# Nanobody mutations against a bacterial flavin reductase family protein

Target, a bacterial flavin reductase family protein: MKDKDMTGDHHFDQAQLREAFGLFPSGVAAIAAQHDHAPHVIVASSFSVGVSLQPPLAAFFVQKHSSTWRFLQHAERLGVSILSYEHAQICRQLAGQDKNQRFEGVDYHVTATGAIQLAKAPIWFECSIYDVHPAGDHLSVQLLIQKLNIQKDTTPLVYHQSRFFPLDATTTALSA

Starting nanobody, numbered sequentially along its chain: EVQLVESGGGLVQAGGSLRLSCVASGIFSLKYTVAWYRQPPGNERDWVATIHKEETEYADSVKGRFTVSRDNAKNTLYLQMNSLEPEDTATYYCWDYVYEIWGQGTLVTVSS

Co-folded model of the target and the binder:
Amino acid sequence: MKDKDMTGDHHFDQAQLREAFGLFPSGVAAIAAQHDHAPHVIVASSFSVGVSLQPPLAAFFVQKHSSTWRFLQHAERLGVSILSYEHAQICRQLAGQDKNQRFEGVDYHVTATGAIQLAKAPIWFECSIYDVHPAGDHLSVQLLIQKLNIQKDTTPLVYHQSRFFPLDATTTALSA
Amino acid sequence: EVQLVESGGGLVQAGGSLRLSCVASGIFSLKYTVAWYRQPPGNERDWVATIHKEETEYADSVKGRFTVSRDNAKNTLYLQMNSLEPEDTATYYCWDYVYEIWGQGTLVTVSS
């Protein structure tokens, strides 16, 4: 790596910072709901499970001025689809800049509360917003899990170094 | 684009009451953590009260006299001020903890 001067006073090169963050592998979630008959989605690699068991909480982080969050924050319920490797192509489309094309040809379902579920998601949560806190240039959003659905026999999507990978099931797992 | 607008300030005699309102404009929501602060003339801004979900907390100087509440349907935060004293004279500000924005303020003057 060709180094730039990195100081300890909050002034990192953003490209170097993004590179460092990208070395942390993550799952991918699509947080989505319908508003005024139009679907809205945020694709997040910052989604975390197990924030709390009682109440049952998950969390994610969104840019303060996200235009999509301006709609989603008012939804009664948000659908969180945890993506499989089969969603890798759709993931790029859902995160695309053209909001009108995000759902084109995407197979999804809208619940009675307006939450969106992507077809064949390995895990789906129907959530309400529990709390929201500032986090620098982002918001920390805590989600209360109201309902869940699990579909077995899928390969989770892994996001690492700005690329999508299947979780490799041929390697022997170690007990935690 | 998003603004907090306080209203309801004015001149009141000691022992009187006022109700302040703070309304958020645009698609903004006051349903998380919001607070009232006040700035007496020539002084720093002091915390008055906070509401987070259904929980409220008050500065010692206003406990028992002031009540914070909100109406999520109207996107409005309230401060009911009773038994007002000259020391309550200040510009009162609404603060949204989540978006970290201030309102423009409303002046309350309590005469002796």
């Amino acid at each position: 790596m060709k180094d730039k001067d990195m100081t300890g006073d909050h002034h990192f090169d953003q490209a170097q910072l993004r590179e460092a963050f990208g070395l942390f592998p993550s799952g991918v979630a699509a947080i989505a709901a319908q508003h005024d008959h139009a679907p809205h989605v945020i694709v997040a690699s910052s989604f975390s499970v197990g924030v709390s068991l009682q109440p049952p909480l998950a969390a994610f982080f969104v840019q303060k001025h996200s235009s999509t969050w301006r709609f989603l924050q008012h939804a009664e319920r948000l659908g969180v689809s945890i993506l499989s490797y089969e969603h890798a192509q759709i993931c790029r489309q859902l995160a695309g800049q053209d909001k009108n094309q995000r759902f084109e040809g995407v197979d999804y379902h809208v619940t009675a509360t307006g939450a969106i579920q992507l077809a064949k998601a390995p895990i789906w949560f129907e959530c309400s917003i529990y709390d929201v806190h500032p986090a620098g240039d982002h918001l920390s959003v805590q989600l209360l899990i109201q309902k869940l659905n699990i579909q077995k026999d899928t390969t989770p999507l892994v996001y690492h170094q700005s690329r999508f990978f299947p979780l490799d099931a041929t390697t022997t797992a170690l007990s935690a | 684009e998003v603004q907090l607008v306080e209203s309801g300030g004015g001149l009141v005699q000691a022992g009187g009451s006022l109700r302040l309102s703070c309304v958020a404009s645009g698609i903004f929501s006051l349903k998380y953590t919001v607070a009232w602060y006040r700035q007496p003339p020539g002084n720093e801004r002091d915390w008055v009260a906070t509401i987070h979900k259904e929980e409220t907390e008050y500065a010692d100087s206003v406990k028992g006299r002031f009540t914070v509440s909100r109406d999520n349907a109207k996107n409005t935060l309230y401060l009911q001020m009773n038994s007002l004293e000259p020391e309550d004279t200040a510009t009162y500000y609404c603060w949204d903890y989540v978006y970290e924005i201030w309102g423009q303020g409303t002046l309350v003057t309590v005469s002796s």

Every structure and outcome here is a prediction, and none rests on a binding measurement.

## 1. What does H52S/K53R/Y99R/E100Y do to the starting design?

It is predicted to diminish binding sharply. Originally, His52 and Lys53 in CDR2 grip the target's Asp131 and Tyr130 backbone. In CDR3, Tyr99 contacts the target's Gln73 and Leu139, and Glu100 forms a salt bridge with its Lys64. The variant has no reliable pose, though trading that acid for a neutral ring plausibly contributes. The starting sequence remains the working design.

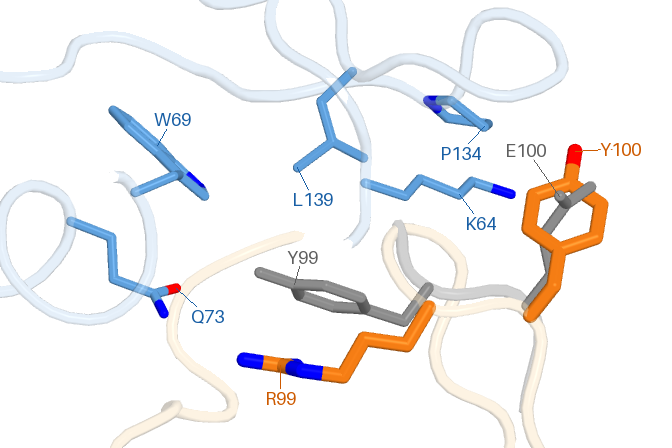
E100Y and Y99R, overlaid on the earlier pose near Lys64, Gln73 and Leu139, with old side chains gray, new ones orange and target residues blue. Here and below, any dashes link polar atoms that lie close in one sampled model; the discussion ignores those that don't recur across predictions.

## 2. How does I27G/K31Y/Y32R/Y97R fare?

Predicted binding diminishes, and the mutations are dropped. In CDR1, Gly27 makes a backbone hydrogen bond but cannot pack on the target's Arg70 as isoleucine does, and Tyr31 finds no lasting partner. The arginines only graze the target's Val132 and Pro134, nonpolar residues that probably suit the original tyrosine rings better. CDR2 also loses contacts with the target's Asp131.

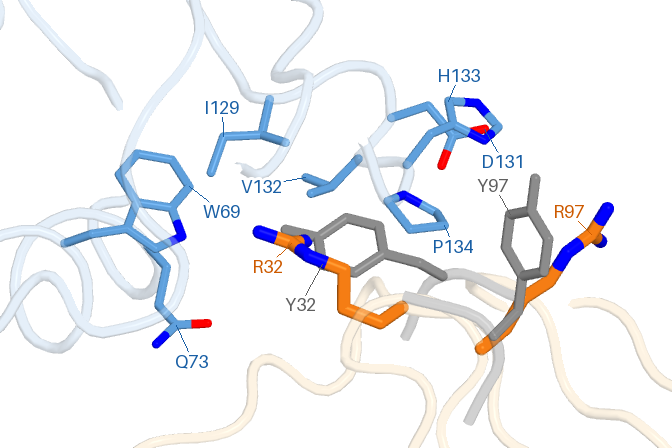
Y32R and Y97R beside the target's Val132 and Pro134.

## 3. What follows from Y32H/Y97R/V98R/E100D?

Binding is predicted to diminish steeply, so the working design stands. The nanobody's original Tyr32, Tyr97, Val98 and Glu100 all rest against the target's Val132 or Pro134. Two arginines may be too much charge for this patch, and aspartate shortens the reach to the target's Lys64. Without a dependable pose, these remain guesses.

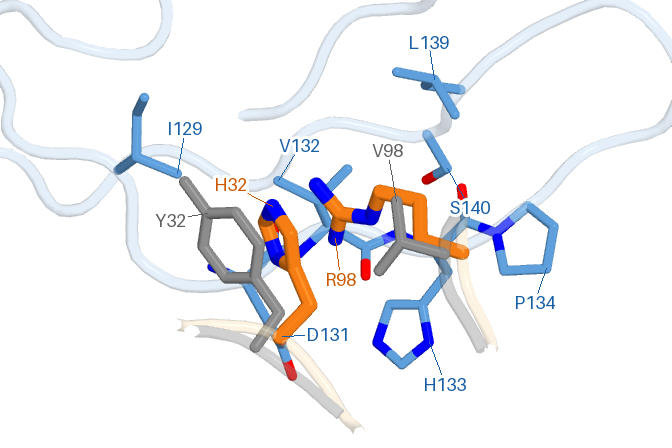
V98R and Y32H, overlaid on the earlier pose by the target's Val132, Pro134 and Leu139.

## 4. What happens with V98A?

This mutation is predicted to boost binding and joins the working design. Alanine in CDR3 packs on the target's Val132 just as valine does, and new contacts appear elsewhere. The nanobody's Tyr97 hydrogen-bonds to the target's His133, Tyr99 packs on its Lys64, and the Ile27 backbone bonds to its Gln73. The smaller side chain may let the loops settle more comfortably.

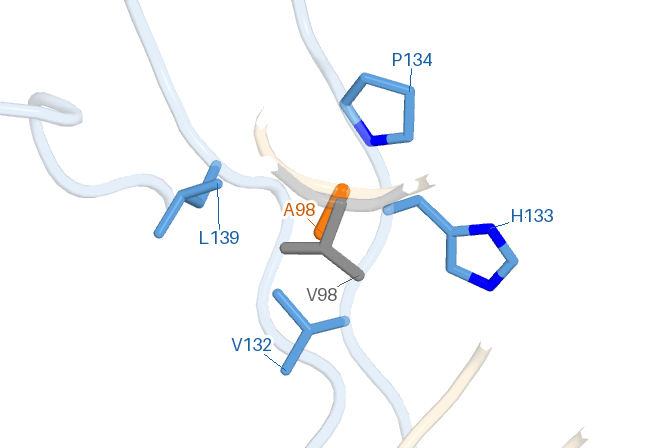
V98A next to the target's Val132, His133 and Leu139.

## 5. What is the effect of I27N?

The prediction is greatly diminished binding, and Ile27 stays. The isoleucine packs on Arg70 in the target's helix while its backbone bonds to Gln73 there. Polar asparagine may give up that packing without finding a replacement in this design, but no trustworthy pose emerges to show it.

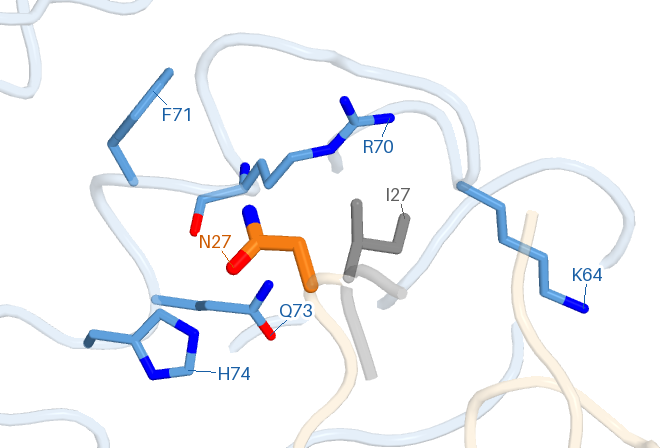
I27N, overlaid on the earlier pose near the target's Arg70, Gln73 and His74.

## 6. Where does I27S/Y32E/Y97I/Y99F lead?

It is predicted to diminish binding severely and is set aside. Serine shrinks the side chain facing the target's Arg70, and glutamate puts a charge where a ring meets its Ile129 and Val132. Isoleucine cannot make tyrosine's hydrogen bond to the target's His133, while phenylalanine at least keeps a ring. The pose is too uncertain to separate these effects.

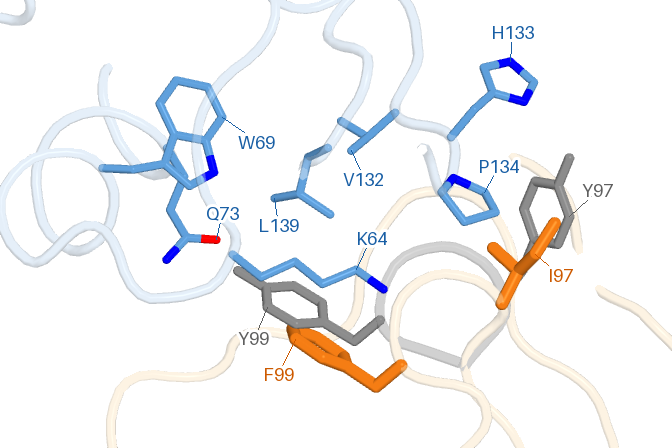
Y97I and Y99F, overlaid on the earlier pose by the target's Lys64, His133, Pro134 and Leu139.

## 7. What does S29K bring?

Predicted binding diminishes sharply, so serine is retained. Ser29 in CDR1 only brushes the target's Gln73 and His74. Lysine packs on that histidine, but the nanobody shifts and its Ile27 loses the backbone bond to the target's Gln73. A long side chain seems hard to fit here, so an added contact can come at a net cost.

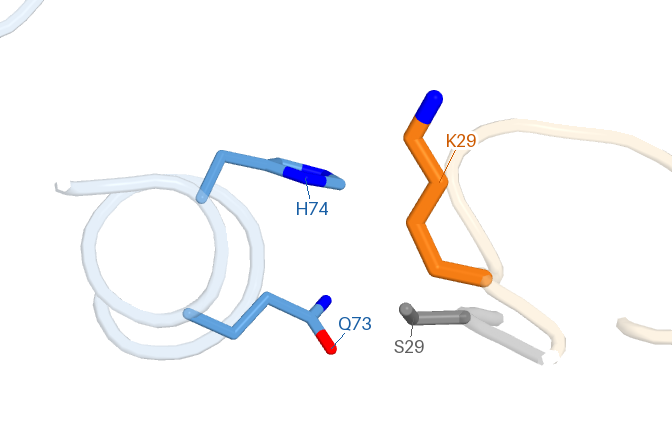
S29K beside the target's Gln73 and His74.

## 8. How does F28L/K31L/T33K/Y97H turn out?

The set is predicted to boost binding, and all four mutations are carried forward. Leu31 in CDR1 packs on the target's Gln73, which lysine hardly reaches. His97 keeps a ring against the target's Pro134 but gives up the contacts with its His133. The nanobody's Leu28 and Lys33 make no lasting contact. The leucine packing may help, though no single mutation can be credited.

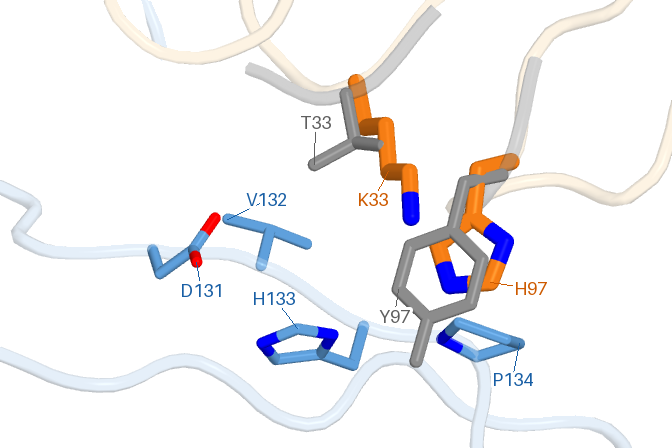
Y97H and T33K near the target's Asp131, His133 and Pro134.

## 9. What comes of S29L/K33T/H97E/A98V?

The combination is rejected, with binding predicted to diminish greatly. Leu29 loses the hydrogen bond that serine now makes to the target's Gln73. Thr33 stays out of contact, and Glu97 still meets the target's Pro134. The pose shifts, taking Val98 from the target's Val132 to its Lys64 and Leu139, and Ile27 lets go of the helix. Extra bulk at nanobody positions 29 and 98 may drive the move.

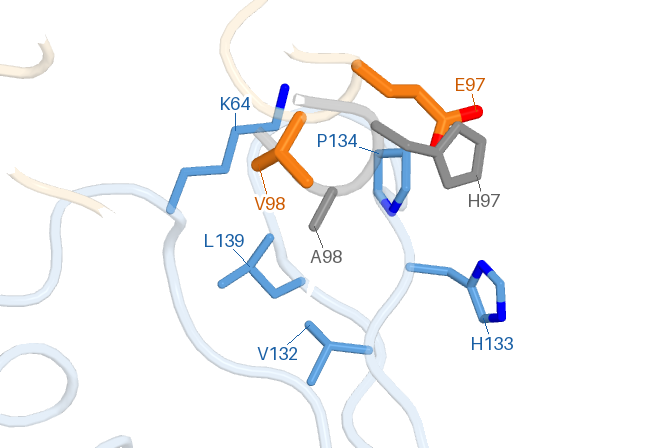
A98V and H97E among the target's Lys64, Val132, Pro134 and Leu139.

## 10. What does Y99N change?

It is predicted to diminish binding, and Tyr99 is kept. This CDR3 ring packs on the target's Lys64 and Leu139, whereas the shorter asparagine scarcely reaches either. The nanobody's Ala98 gains contact with the target's His133, apparently too little to compensate. The site seems to need a broad packing surface.

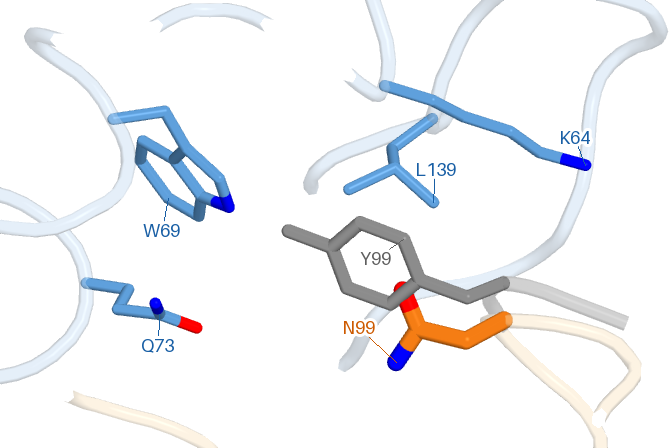
Y99N by the target's Lys64 and Leu139.

## 11. How does the design respond to S29L/E54R/H97Y/A98V?

Diminished binding is predicted, leaving the working design unchanged. Leu29 again forfeits the bond to the target's Gln73, Tyr97 only skims its Pro134, and position 54 in CDR2 stays out of contact. Val98 spreads over the target's Val132, His133 and Pro134, but the pose moves and Ile27 loses its hold on the helix. The wider packing does not appear to repay those losses.

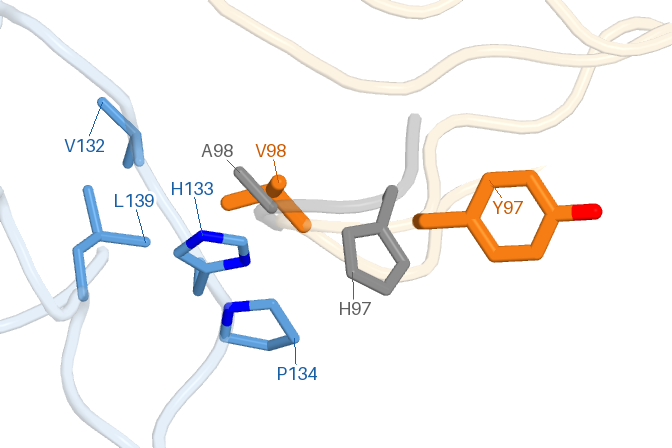
A98V and H97Y along the target's Val132, His133 and Pro134.

## 12. What about Y32H/A98T?

The pair is predicted to diminish binding and is not adopted. His32 still packs on the target's Val132 but lacks tyrosine's hydrogen bond to its Gln73. Thr98 keeps alanine's contact and also reaches the target's Leu139. Either the lost bond or a branched, polar side chain in this nonpolar spot could be responsible.

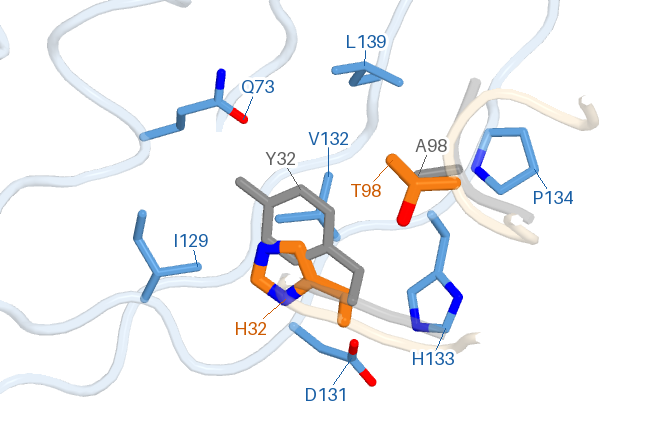
A98T and Y32H near the target's Gln73, Val132 and Leu139.

## 13. What results from I27N/E57K?

A boost in binding is predicted, and both mutations enter the working design. Asn27 trades isoleucine's packing on the target's His65 and Arg70 for hydrogen bonds to the loop backbone at its Lys64 and Ser66, a natural role for an amide. The backbone bond to the target's Gln73 survives. Position 57 in CDR2 has no lasting contact before or after.

The contrast with round 5 suggests that asparagine depends on context, perhaps the round 8 mutations or Lys57. The contacts do not say which.

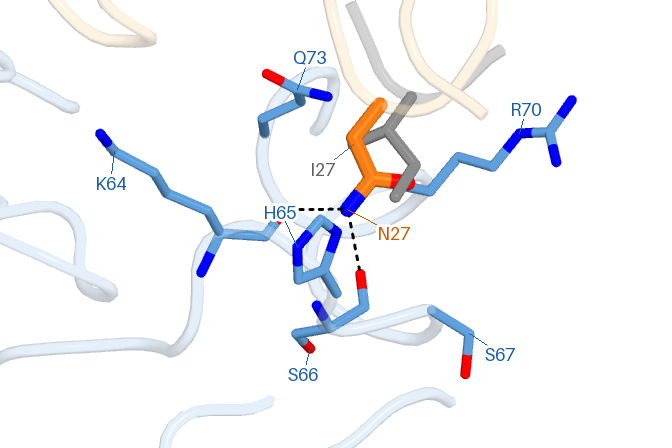
I27N beside the target's Lys64, Ser66, Arg70 and Gln73.

## 14. How does N27I/H97E compare?

It is predicted to diminish binding, so Asn27 and His97 remain. Isoleucine regains its packing on the target's His65 and Arg70 but cannot make the amide's hydrogen bonds. Glu97 still packs on the target's Pro134, while Tyr32 loses its bond to the target's Gln73. The result fits a useful role for Asn27, though the new acid may share the blame.

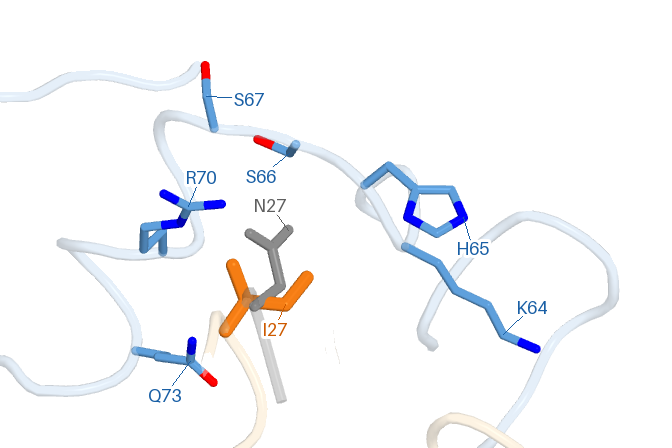
N27I near the target's Lys64, His65, Ser66 and Arg70.

## 15. What does N27I/S29L/L30E/A98V do?

Binding is predicted to diminish sharply, and the set is discarded. Ile27 and Leu29 lose the hydrogen bonds to the target's loop and its Gln73, and Glu30, like the leucine it replaces, has no lasting contact. Val98 adds packing on the target's His133, but Glu100 slips off its Pro134. As in the other rounds combining S29L and A98V, the pose shifts, which suggests crowding.

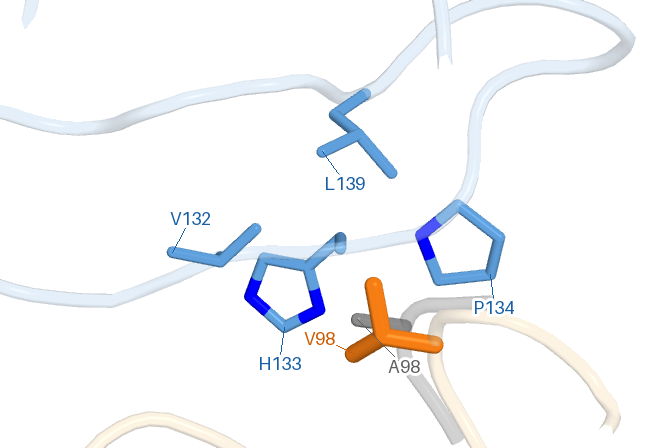
A98V against the target's Val132 and His133.

## What does this target want from a binder?

The best design overall comes from round 13 and carries I27N/F28L/K31L/T33K/E57K/Y97H/V98A. It is predicted to boost binding greatly over the start, with moderate confidence in the modelled interface.

Its sequence: EVQLVESGGGLVQAGGSLRLSCVASGNLSLLYKVAWYRQPPGNERDWVATIHKEETKYADSVKGRFTVSRDNAKNTLYLQMNSLEPEDTATYYCWDHAYEIWGQGTLVTVSS

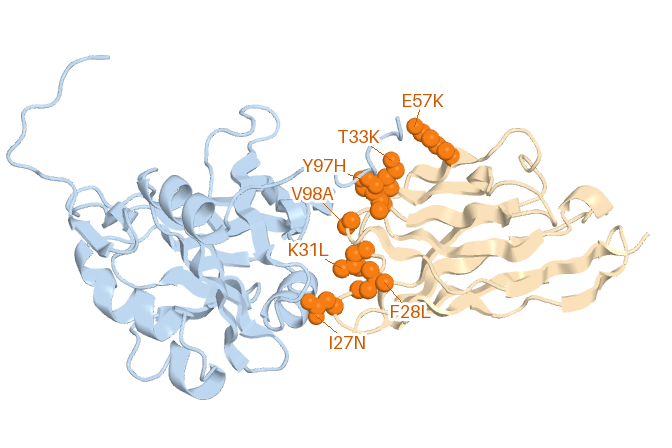
The final complex, with the target pale blue, the nanobody pale orange and side chains that differ from the start as orange spheres.

In CDR1, the predictions favor surrounding the target's Gln73 with hydrogen bonds from a small Ser29, Tyr32 and the backbone at position 27, alongside packing from Leu31. In this setting, an amide at nanobody position 27 suits the target's loop backbone. In CDR2, His52 and Lys53 hold the target's Asp131.

In CDR3, the predictions favor a small Ala98 on the target's Val132, a ring at position 97 on its Pro134, and a broad Tyr99 across its Lys64 and Leu139. The acidic Glu100 pairs with that same lysine.

The clearest things to avoid, each tested alone, are lysine at nanobody position 29, valine at 98 and asparagine at 99. Added charges facing the target's Val132 and Pro134 also look unfavorable, though they appear only in combinations. Throughout, the predictions favor keeping the pose and its hydrogen bonds over gaining contacts through bulk.